Target, Sigma-70 region 4 type 2 (possibly a single domain of the protein): MSGKIDNTEEVMRKLIKEAIKEYDKEQKEEQKKKVLHNTKLLMKNYNSLKLHADKAIYSVNDVEDLQEYDDQDKAYILSIRRSRTRTIIMVAHIEMALEELKNKKVKEGCYEQYKALELYYIDKVSYEEIQEELNCSKNTPSRWINSAIKDLSILLFGVDSIKLEDVG

Starting design, a 72-residue minibinder: NLSEEAREVIAVLMYILRIAKSPNGGTYEEGEKLLDEFEEYISDPKVKKAHRKAKKTVLKIIKEYEDAHKAQ

Folding the sequences together gives this model.
């Protein structure tokens, strides 16, 4: 009597549950590569996201950041910007993660790694100028920034969690 | 010790207050909408209850900023 065909609510609950599981599985399988990519993408757009959250008038430079991206990366950033609430939540989480990264790097004696990330992504300073500012070798800014961005991606997205992205 | 979600709520509330303090901080009604929408992102019932209590205080502060901006 209560066959799966005759139990429409049970079938719909099962279909919804399976769709959620499939989505979570796909997210986890892509997480390693996507986390680093999206952390860089978010940081490249941090100033623009902050302007949207604050309702400030965009500068010409902020608009130019979207022109260089492929459709997938544009869509990712625009999915955040479509809601001021989502943008505020994302920016607040990024700022919390940046403070945690700064504290971690200071404690480890590696503050230059955090400063290099800040100069590059927030202050928009070139690798060559970072090399001069921090008085290091030619390949050191890239190495410091990559190490910092890896740690930031873990603080922002976690290894097995998407709770910071699961804002909406 | 605060849970991760409680720390995240505090960070968002502090950011909202910083926006509201700025010269272009917006209206009380915009602040209320943000706080209500943000509540939907909170999963832990204890943290959600704490957010509702904090919301009352945050809205009073937002109103004071709004009034100060209009009085200039």
């Amino acid at each position: 009597m209560s066959g799966k065909i005759d139990n429409t609510e049970e079938v719909m609950r099962k279909l919804i549950k399976e769709a959620i599981k499939e989505y979570d599985k796909e997210q986890k399988e892509e997480q390693k590569k996507k986390v680093l990519h999206n952390t860089k993408l978010l940081m490249k757009n941090y100033n623009s996201l902050k302007l949207h959250a604050d309702k400030a008038i965009y500068s010409v430079n902020d608009v130019e950041d979207l022109q260089e991206y492929d459709d997938q990366d544009k869509a990712y950033i625009l999915s955040i910007r479509r809601s001021r609430t989502r943008t505020i939540i994302m920016v607040a989480h990024i700022e919390m993660a940046l403070e945690e990264l700064k504290n971690k790097k200071v404690k480890e004696g590696c503050y230059e790694q955090y400063k290099a990330l800040e100069l590059y992504y927030i202050d928009k300073v070139s690798y060559e100028e970072i090399q001069e500012e921090l008085n290091c070798s030619k390949n050191t800014p890239s190495r410091w920034i990559n190490s910092a961005i890896k740690d930031l991606s873990i603080l922002l997205f976690g290894v097995d969690s998407i709770k910071l992205e699961d804002v909406g | 010790n605060l849970s991760e979600e409680a720390r995240e709520v505090i960070a968002v509330l502090m950011y909202i207050l910083r926006i509201a303090k700025s010269p272009n901080g917006g209206t009380y009604e915009e602040g209320e909408k943000l706080l209500d929408e943000f509540e939907e992102y909170i999963s832990d019932p204890k943290v959600k209850k704490a957010h509702r209590k904090a919301k009352k205080t945050v809205l009073k502060i937002i109103k004071e900023y709004e009034d100060a901006h209009k009085a200039q």

The site was mostly helical. It ran along a target helix bearing the nonpolar I88, I89, V91, A92 and M96 and the acidic E95 and E100, and took in a second helix around D54 and a loop from D160 to V167. The binder faced it with its first two helices. All structures and binding effects described here were computed and are not experimental results.

Each mutant was built on, and compared with, the best design up to that point, called the reference. Mutated positions always belong to the binder.

## Mutant 1: position 11

A to S at position 11 was flagged as neutral for predicted binding. The alanine, in helix 1, had rested against target M96. The serine could not be placed reliably, so its apparent tolerance had no firm structural explanation. The starting design remained the reference.

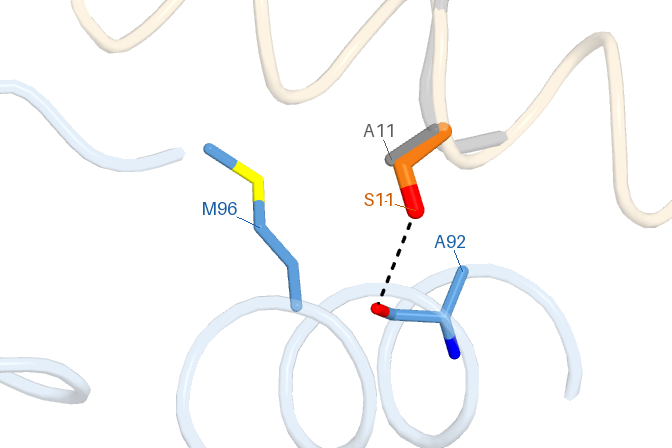
A to S at position 11, with the old side chain in gray, the new one in orange, and target A92 and M96 in blue. Dashes in these pictures mark polar contacts in a single prediction; a bond that most other predictions lack is treated as absent in the text.

## Mutant 2: position 41

The mutant with Y to F at position 41 was expected to bind about as well as the reference. In helix 2, the tyrosine had contacted target I89, while phenylalanine also reached R86, I162, L164 and V167. Binder E30 lost its salt bridge to target K55. The wider packing brought no net advantage, and tyrosine stayed.

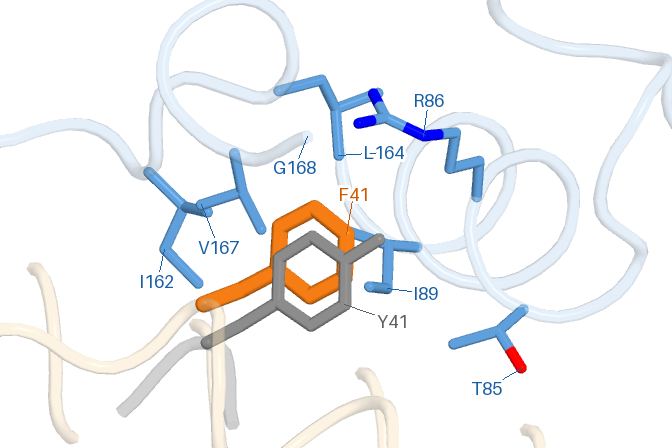
Y to F at position 41, with target R86, I89, I162, L164 and V167.

## Mutant 3: position 26

With G to L at position 26 installed, the design was predicted to be a better binder. This loop glycine had made no lasting target contact. Leucine only grazed target R84, and the salt bridge from binder E30 to target K55 disappeared, so the contacts did not explain the gain. The mutation was carried forward.

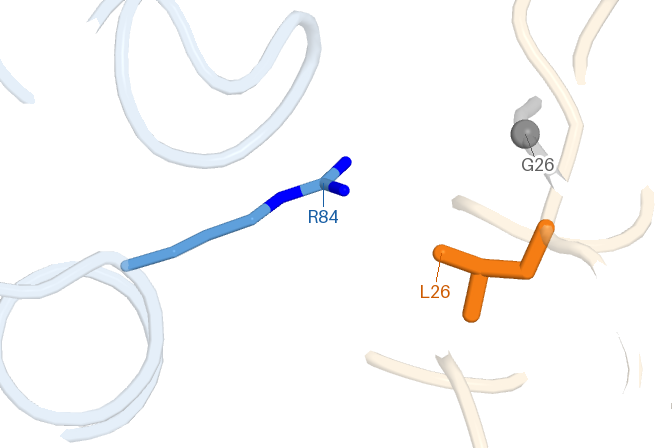
G to L at position 26, beside target R84.

## Mutant 4: position 18

In the screen, R to Y at position 18 was predicted to weaken binding greatly. The helix 1 arginine had formed a salt bridge with target E95, despite lying near the positive K50. No reliable pose emerged for tyrosine, but a neutral ring could not have kept that charge pairing, a plausible reason for the loss. Arginine was retained.

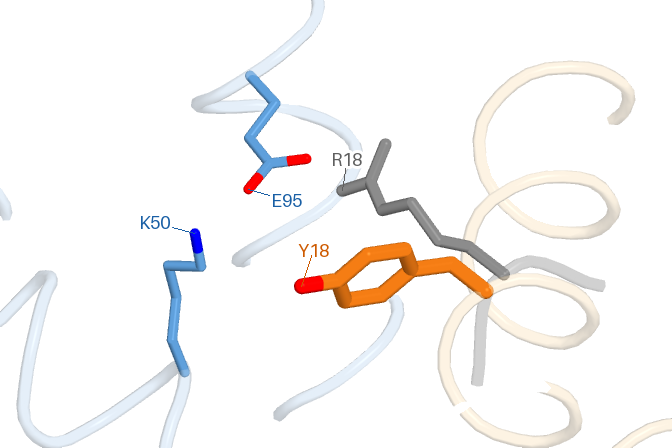
R to Y at position 18, with target K50 and E95.

## Mutant 5: position 4

E to P at position 4 registered as a gain in predicted affinity. The glutamate, early in helix 1, had lain against target D160 and close to E100, both also negative. Proline only brushed D160, so relief of repulsion was a likely benefit. Binder N24 also gained contact with target K55, while binder V12 lost target A92. This mutant became the reference.

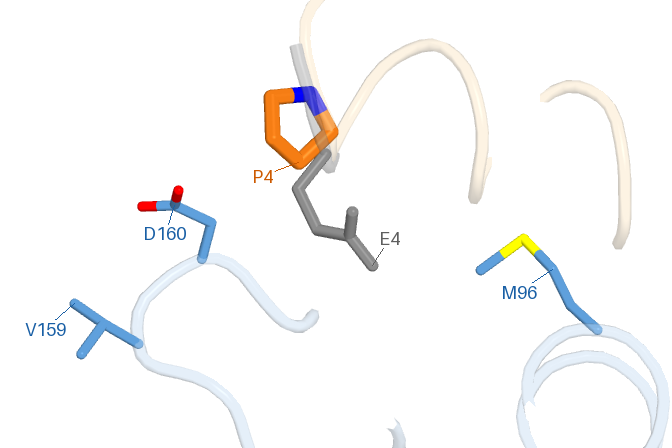
E to P at position 4, near target M96, V159 and D160.

## Mutant 6: position 34

The mutant with L to N at position 34 was expected to bind far less tightly than the reference. From helix 2, leucine had packed against target R84, T85 and I88, whereas asparagine offered only a hydrogen bond to T85. Binder Y15 also lost contacts with target K50 and A92, as did binder N24 with target K55. The polar bond apparently could not replace the packing, and leucine stayed.

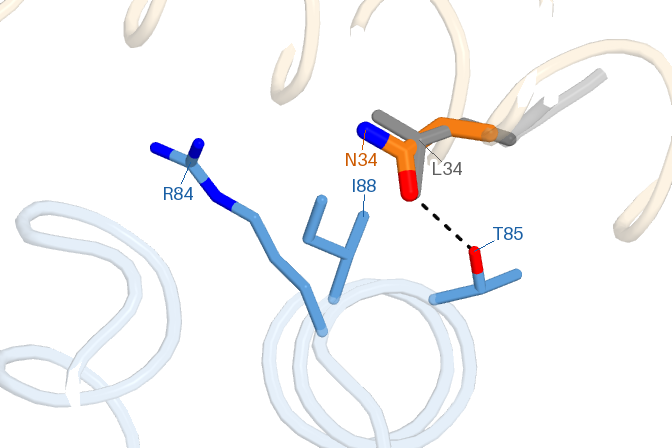
L to N at position 34, with target R84, T85 and I88.

## Mutant 7: position 19

With I to Y at position 19 in place, the design was modelled as a much poorer binder. The helix 1 isoleucine had made a nonpolar contact with target I88. The larger ring may not have fitted there, although its placement was too uncertain to tell. The mutation was dropped.

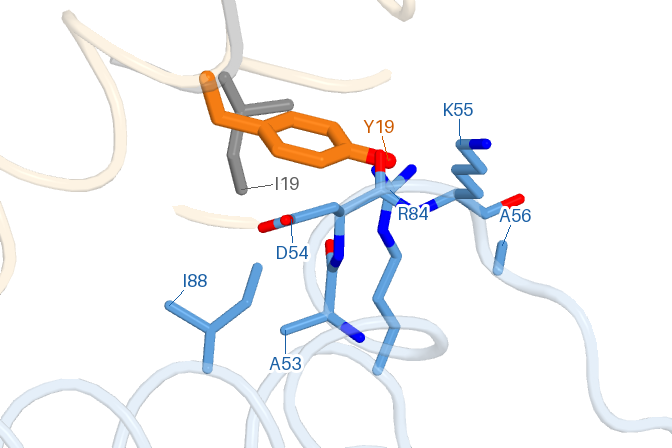
I to Y at position 19, laid onto the earlier design's pose, with target A53, D54, K55, R84 and I88.

## Mutant 8: position 11

A to G at position 11 was predicted to weaken binding sharply. Alanine made only light contact with target A92 and M96 in the reference, and glycine gave no dependable pose. Since serine had been tolerated, glycine's tendency to loosen helices was one possible cause. Alanine was kept.

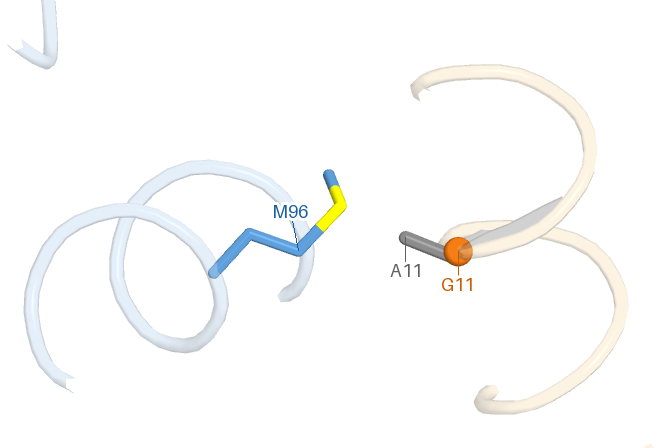
A to G at position 11, beside target M96.

## Mutant 9: position 8

E to L at position 8 was flagged as raising predicted affinity. The helix 1 glutamate had hydrogen-bonded to target H93 and the backbone of I162, while touching H93, M96 and S161. Leucine gave up those bonds and settled against H93, M96, I162 and L164, a largely nonpolar patch that probably suited it better than a carboxylate. The mutation was adopted, although binder Y15, N24 and F38 lost contacts with target K50, K55 and I162, respectively.

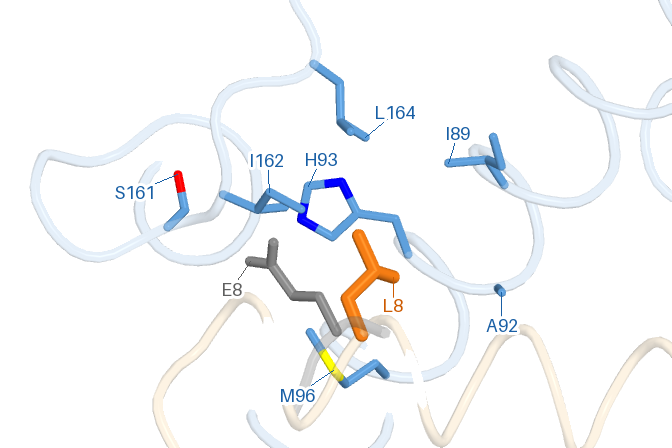
E to L at position 8, among target H93, M96, S161, I162 and L164.

## Mutant 10: position 4

The mutant with P to R at position 4 was expected to bind more tightly than the reference. Proline had contacted only target D160. Arginine kept that contact and added packing on M96, a salt bridge to E100 and a hydrogen bond to the backbone of L155. A long, positive side chain seemed well matched to this acidic corner, and it replaced proline in the reference.

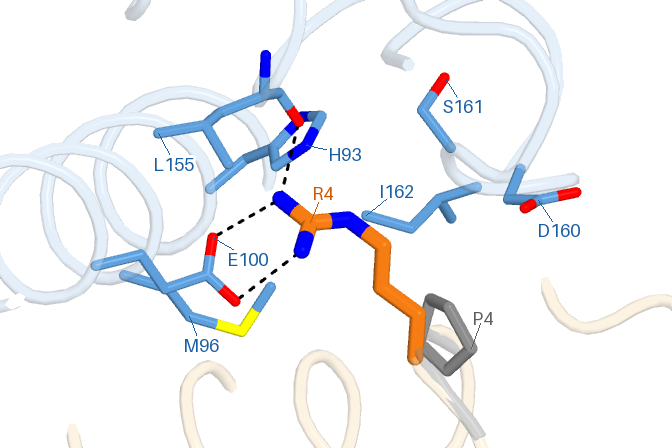
P to R at position 4, with target M96, E100, L155 and D160.

## Mutant 11: position 34

With L to A at position 34 installed, the design was predicted to be a far weaker binder. Of leucine's target partners R84, T85 and I88, alanine reached only T85. Binder V12, E37 and Y41 also lost contacts with target I89, T85 and R86, respectively. A new salt bridge from binder E30 to target R84 apparently did not make up for the missing bulk, and the mutation was discarded.

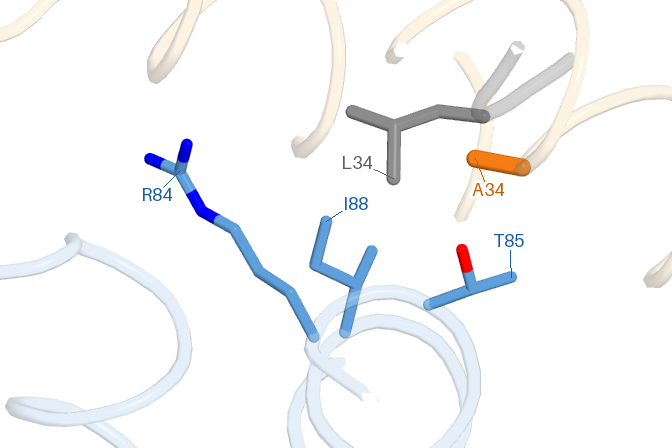
L to A at position 34, facing target R84, T85 and I88.

## Mutant 12: position 37

In the screen, E to S at position 37 was predicted to leave binding essentially unchanged. Both side chains touched target T85 from helix 2 and hydrogen-bonded to it, suggesting that neither the charge nor the length of glutamate was needed. The reference kept glutamate.

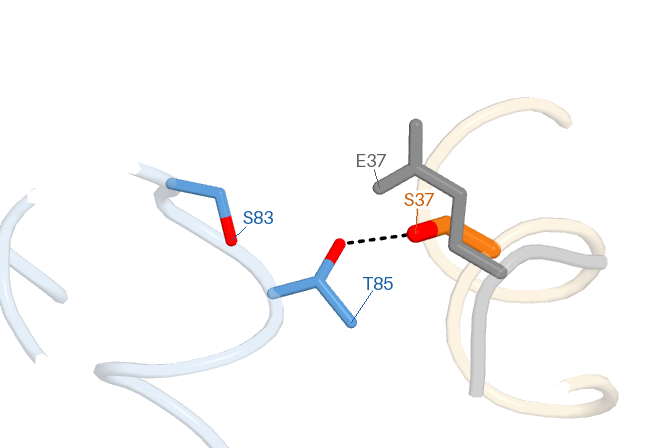
E to S at position 37, near target S83 and T85.

## Mutant 13: position 34

L to H at position 34 registered as level in predicted affinity. Histidine preserved leucine's packing on target R84 and I88 and formed a hydrogen bond to T85. Asparagine had made that bond too, so reaching R84 and I88 was the likelier reason histidine was tolerated. Leucine remained in place.

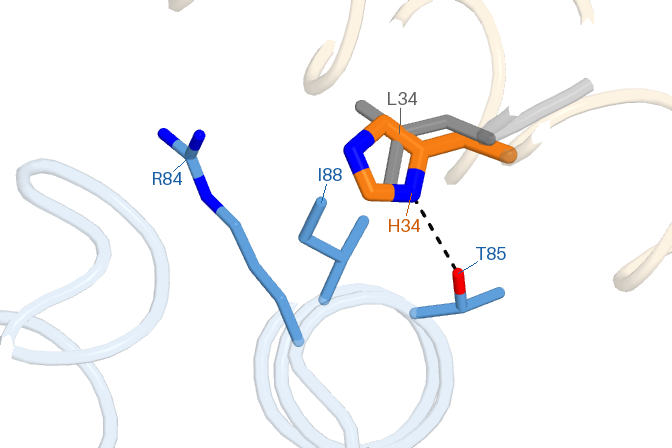
L to H at position 34, with target R84, T85 and I88.

## Mutant 14: position 4

The mutant with R to H at position 4 was expected to bind about as tightly as the reference. Histidine traded arginine's contacts for a hydrogen bond to target H93 and packing on S161, while binder L34 lost touch with target R84. The salt bridge from this position to target E100 thus appeared replaceable. Arginine was kept.

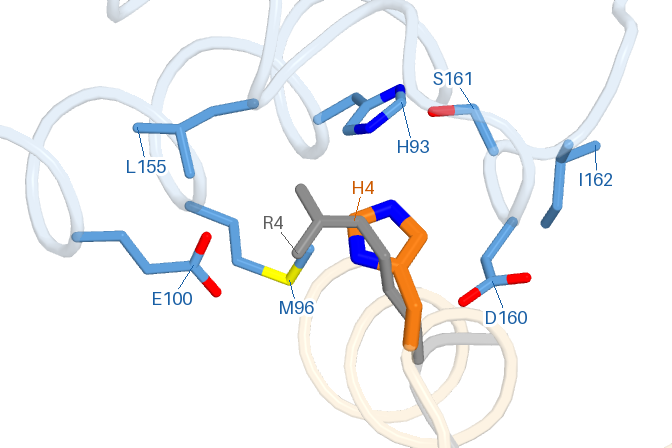
R to H at position 4, with target H93, E100, D160 and S161.

## Mutant 15: position 15

With Y to R at position 15 in place, the design was modelled as a poorer binder. The helix 1 tyrosine had lain across target A53, I88, V91 and A92 and hydrogen-bonded to D54. Arginine formed salt bridges with D54 and E95 but packed only on I88 and V91. Binder R18 lost both its bridge to target E95 and its proximity to K50. Reduced packing and competition between the arginines may have outweighed the new charge pairs, and tyrosine stayed.

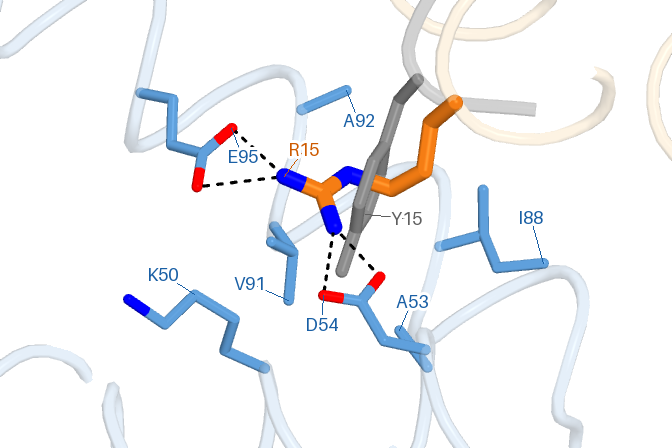
Y to R at position 15, among target A53, D54, I88, V91, A92 and E95.

## Mutant 16: position 41

Y to F at position 41, now on the updated reference, was again predicted to make little difference to binding. Both rings lay against target R86, I89, L164 and V167, so the hydroxyl seemed dispensable. The reference was unchanged.

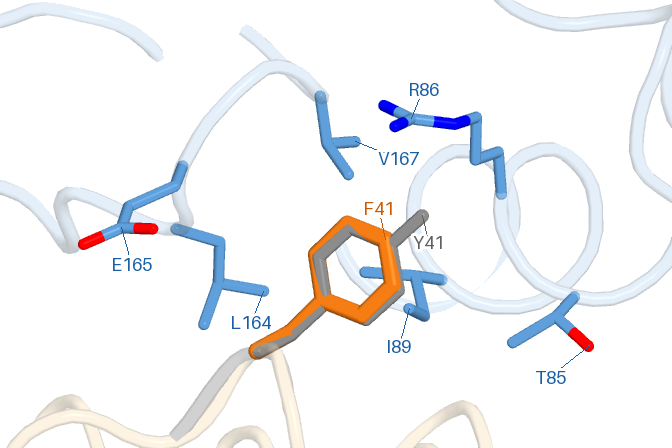
Y to F at position 41, beside target R86, I89, L164 and V167.

## Mutant 17: position 42

I to Y at position 42 was flagged for a large drop in predicted affinity. This loop isoleucine had just reached target L164, and tyrosine held no stable target contact. Packing shifted elsewhere: binder I16 gained target I88, binder F38 gained target T85 and I88, and binder L34 lost target R84. These changes did not readily account for so large an effect. Isoleucine was retained.

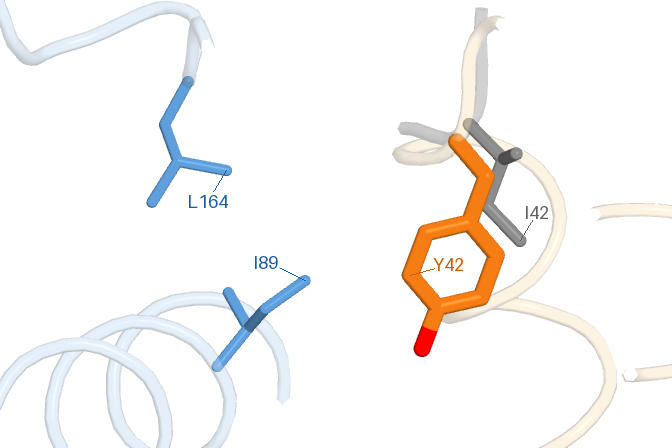
I to Y at position 42, with target I89 and L164.

## Mutant 18: position 8

The mutant with L to M at position 8 was expected to bind about as well as the reference. Methionine kept target H93, M96 and I162 and exchanged L164 for I89 and A92. Binder A11 and Y15 picked up target M96 and E95, respectively, while binder V12 lost target A92. Either nonpolar side chain seemed to suit the patch, and leucine stayed.

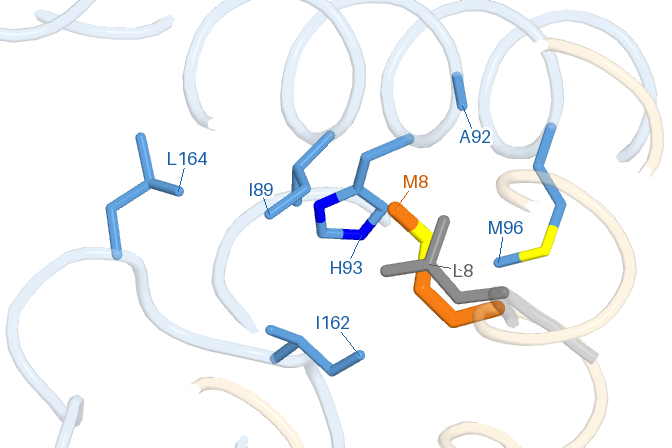
L to M at position 8, among target I89, A92, H93, M96, I162 and L164.

## The resulting design and the target's preferences

The best design overall was mutant 10: NLSREARLVIAVLMYILRIAKSPNGLTYEEGEKLLDEFEEYISDPKVKKAHRKAKKTVLKIIKEYEDAHKAQ

It differed from the start by E to R at position 4, E to L at position 8 and G to L at position 26. Its predicted binding was far better than that of the start, and its interface was modelled with confidence.

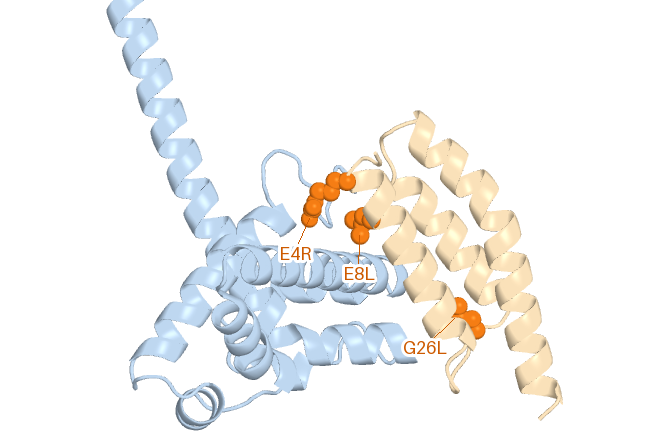
The whole final complex, with the target in pale blue, the binder in pale orange and the side chains that differ from the start as orange spheres.

The predictions favored a nonpolar core over the target surface from I88 to M96 and the adjoining loop, supplied by binder L8, V12, Y15 and I19 in helix 1 and L34, F38 and Y41 in helix 2. V12 and F38 were never varied. Position 8 did better with leucine or methionine than with glutamate, position 34 called for the reach of leucine or histidine, and position 41 accepted tyrosine or phenylalanine.

Around that core, the predictions favored arginine at position 18, facing target E95, and arginine or histidine at position 4, near the untested salt bridge from binder R7 to target E100. Glutamate or serine served at position 37, and leucine helped at position 26 for unclear reasons. They argued against glutamate at position 4, glycine at 11, arginine at 15, alanine or asparagine at 34, and tyrosine at 18, 19 or 42.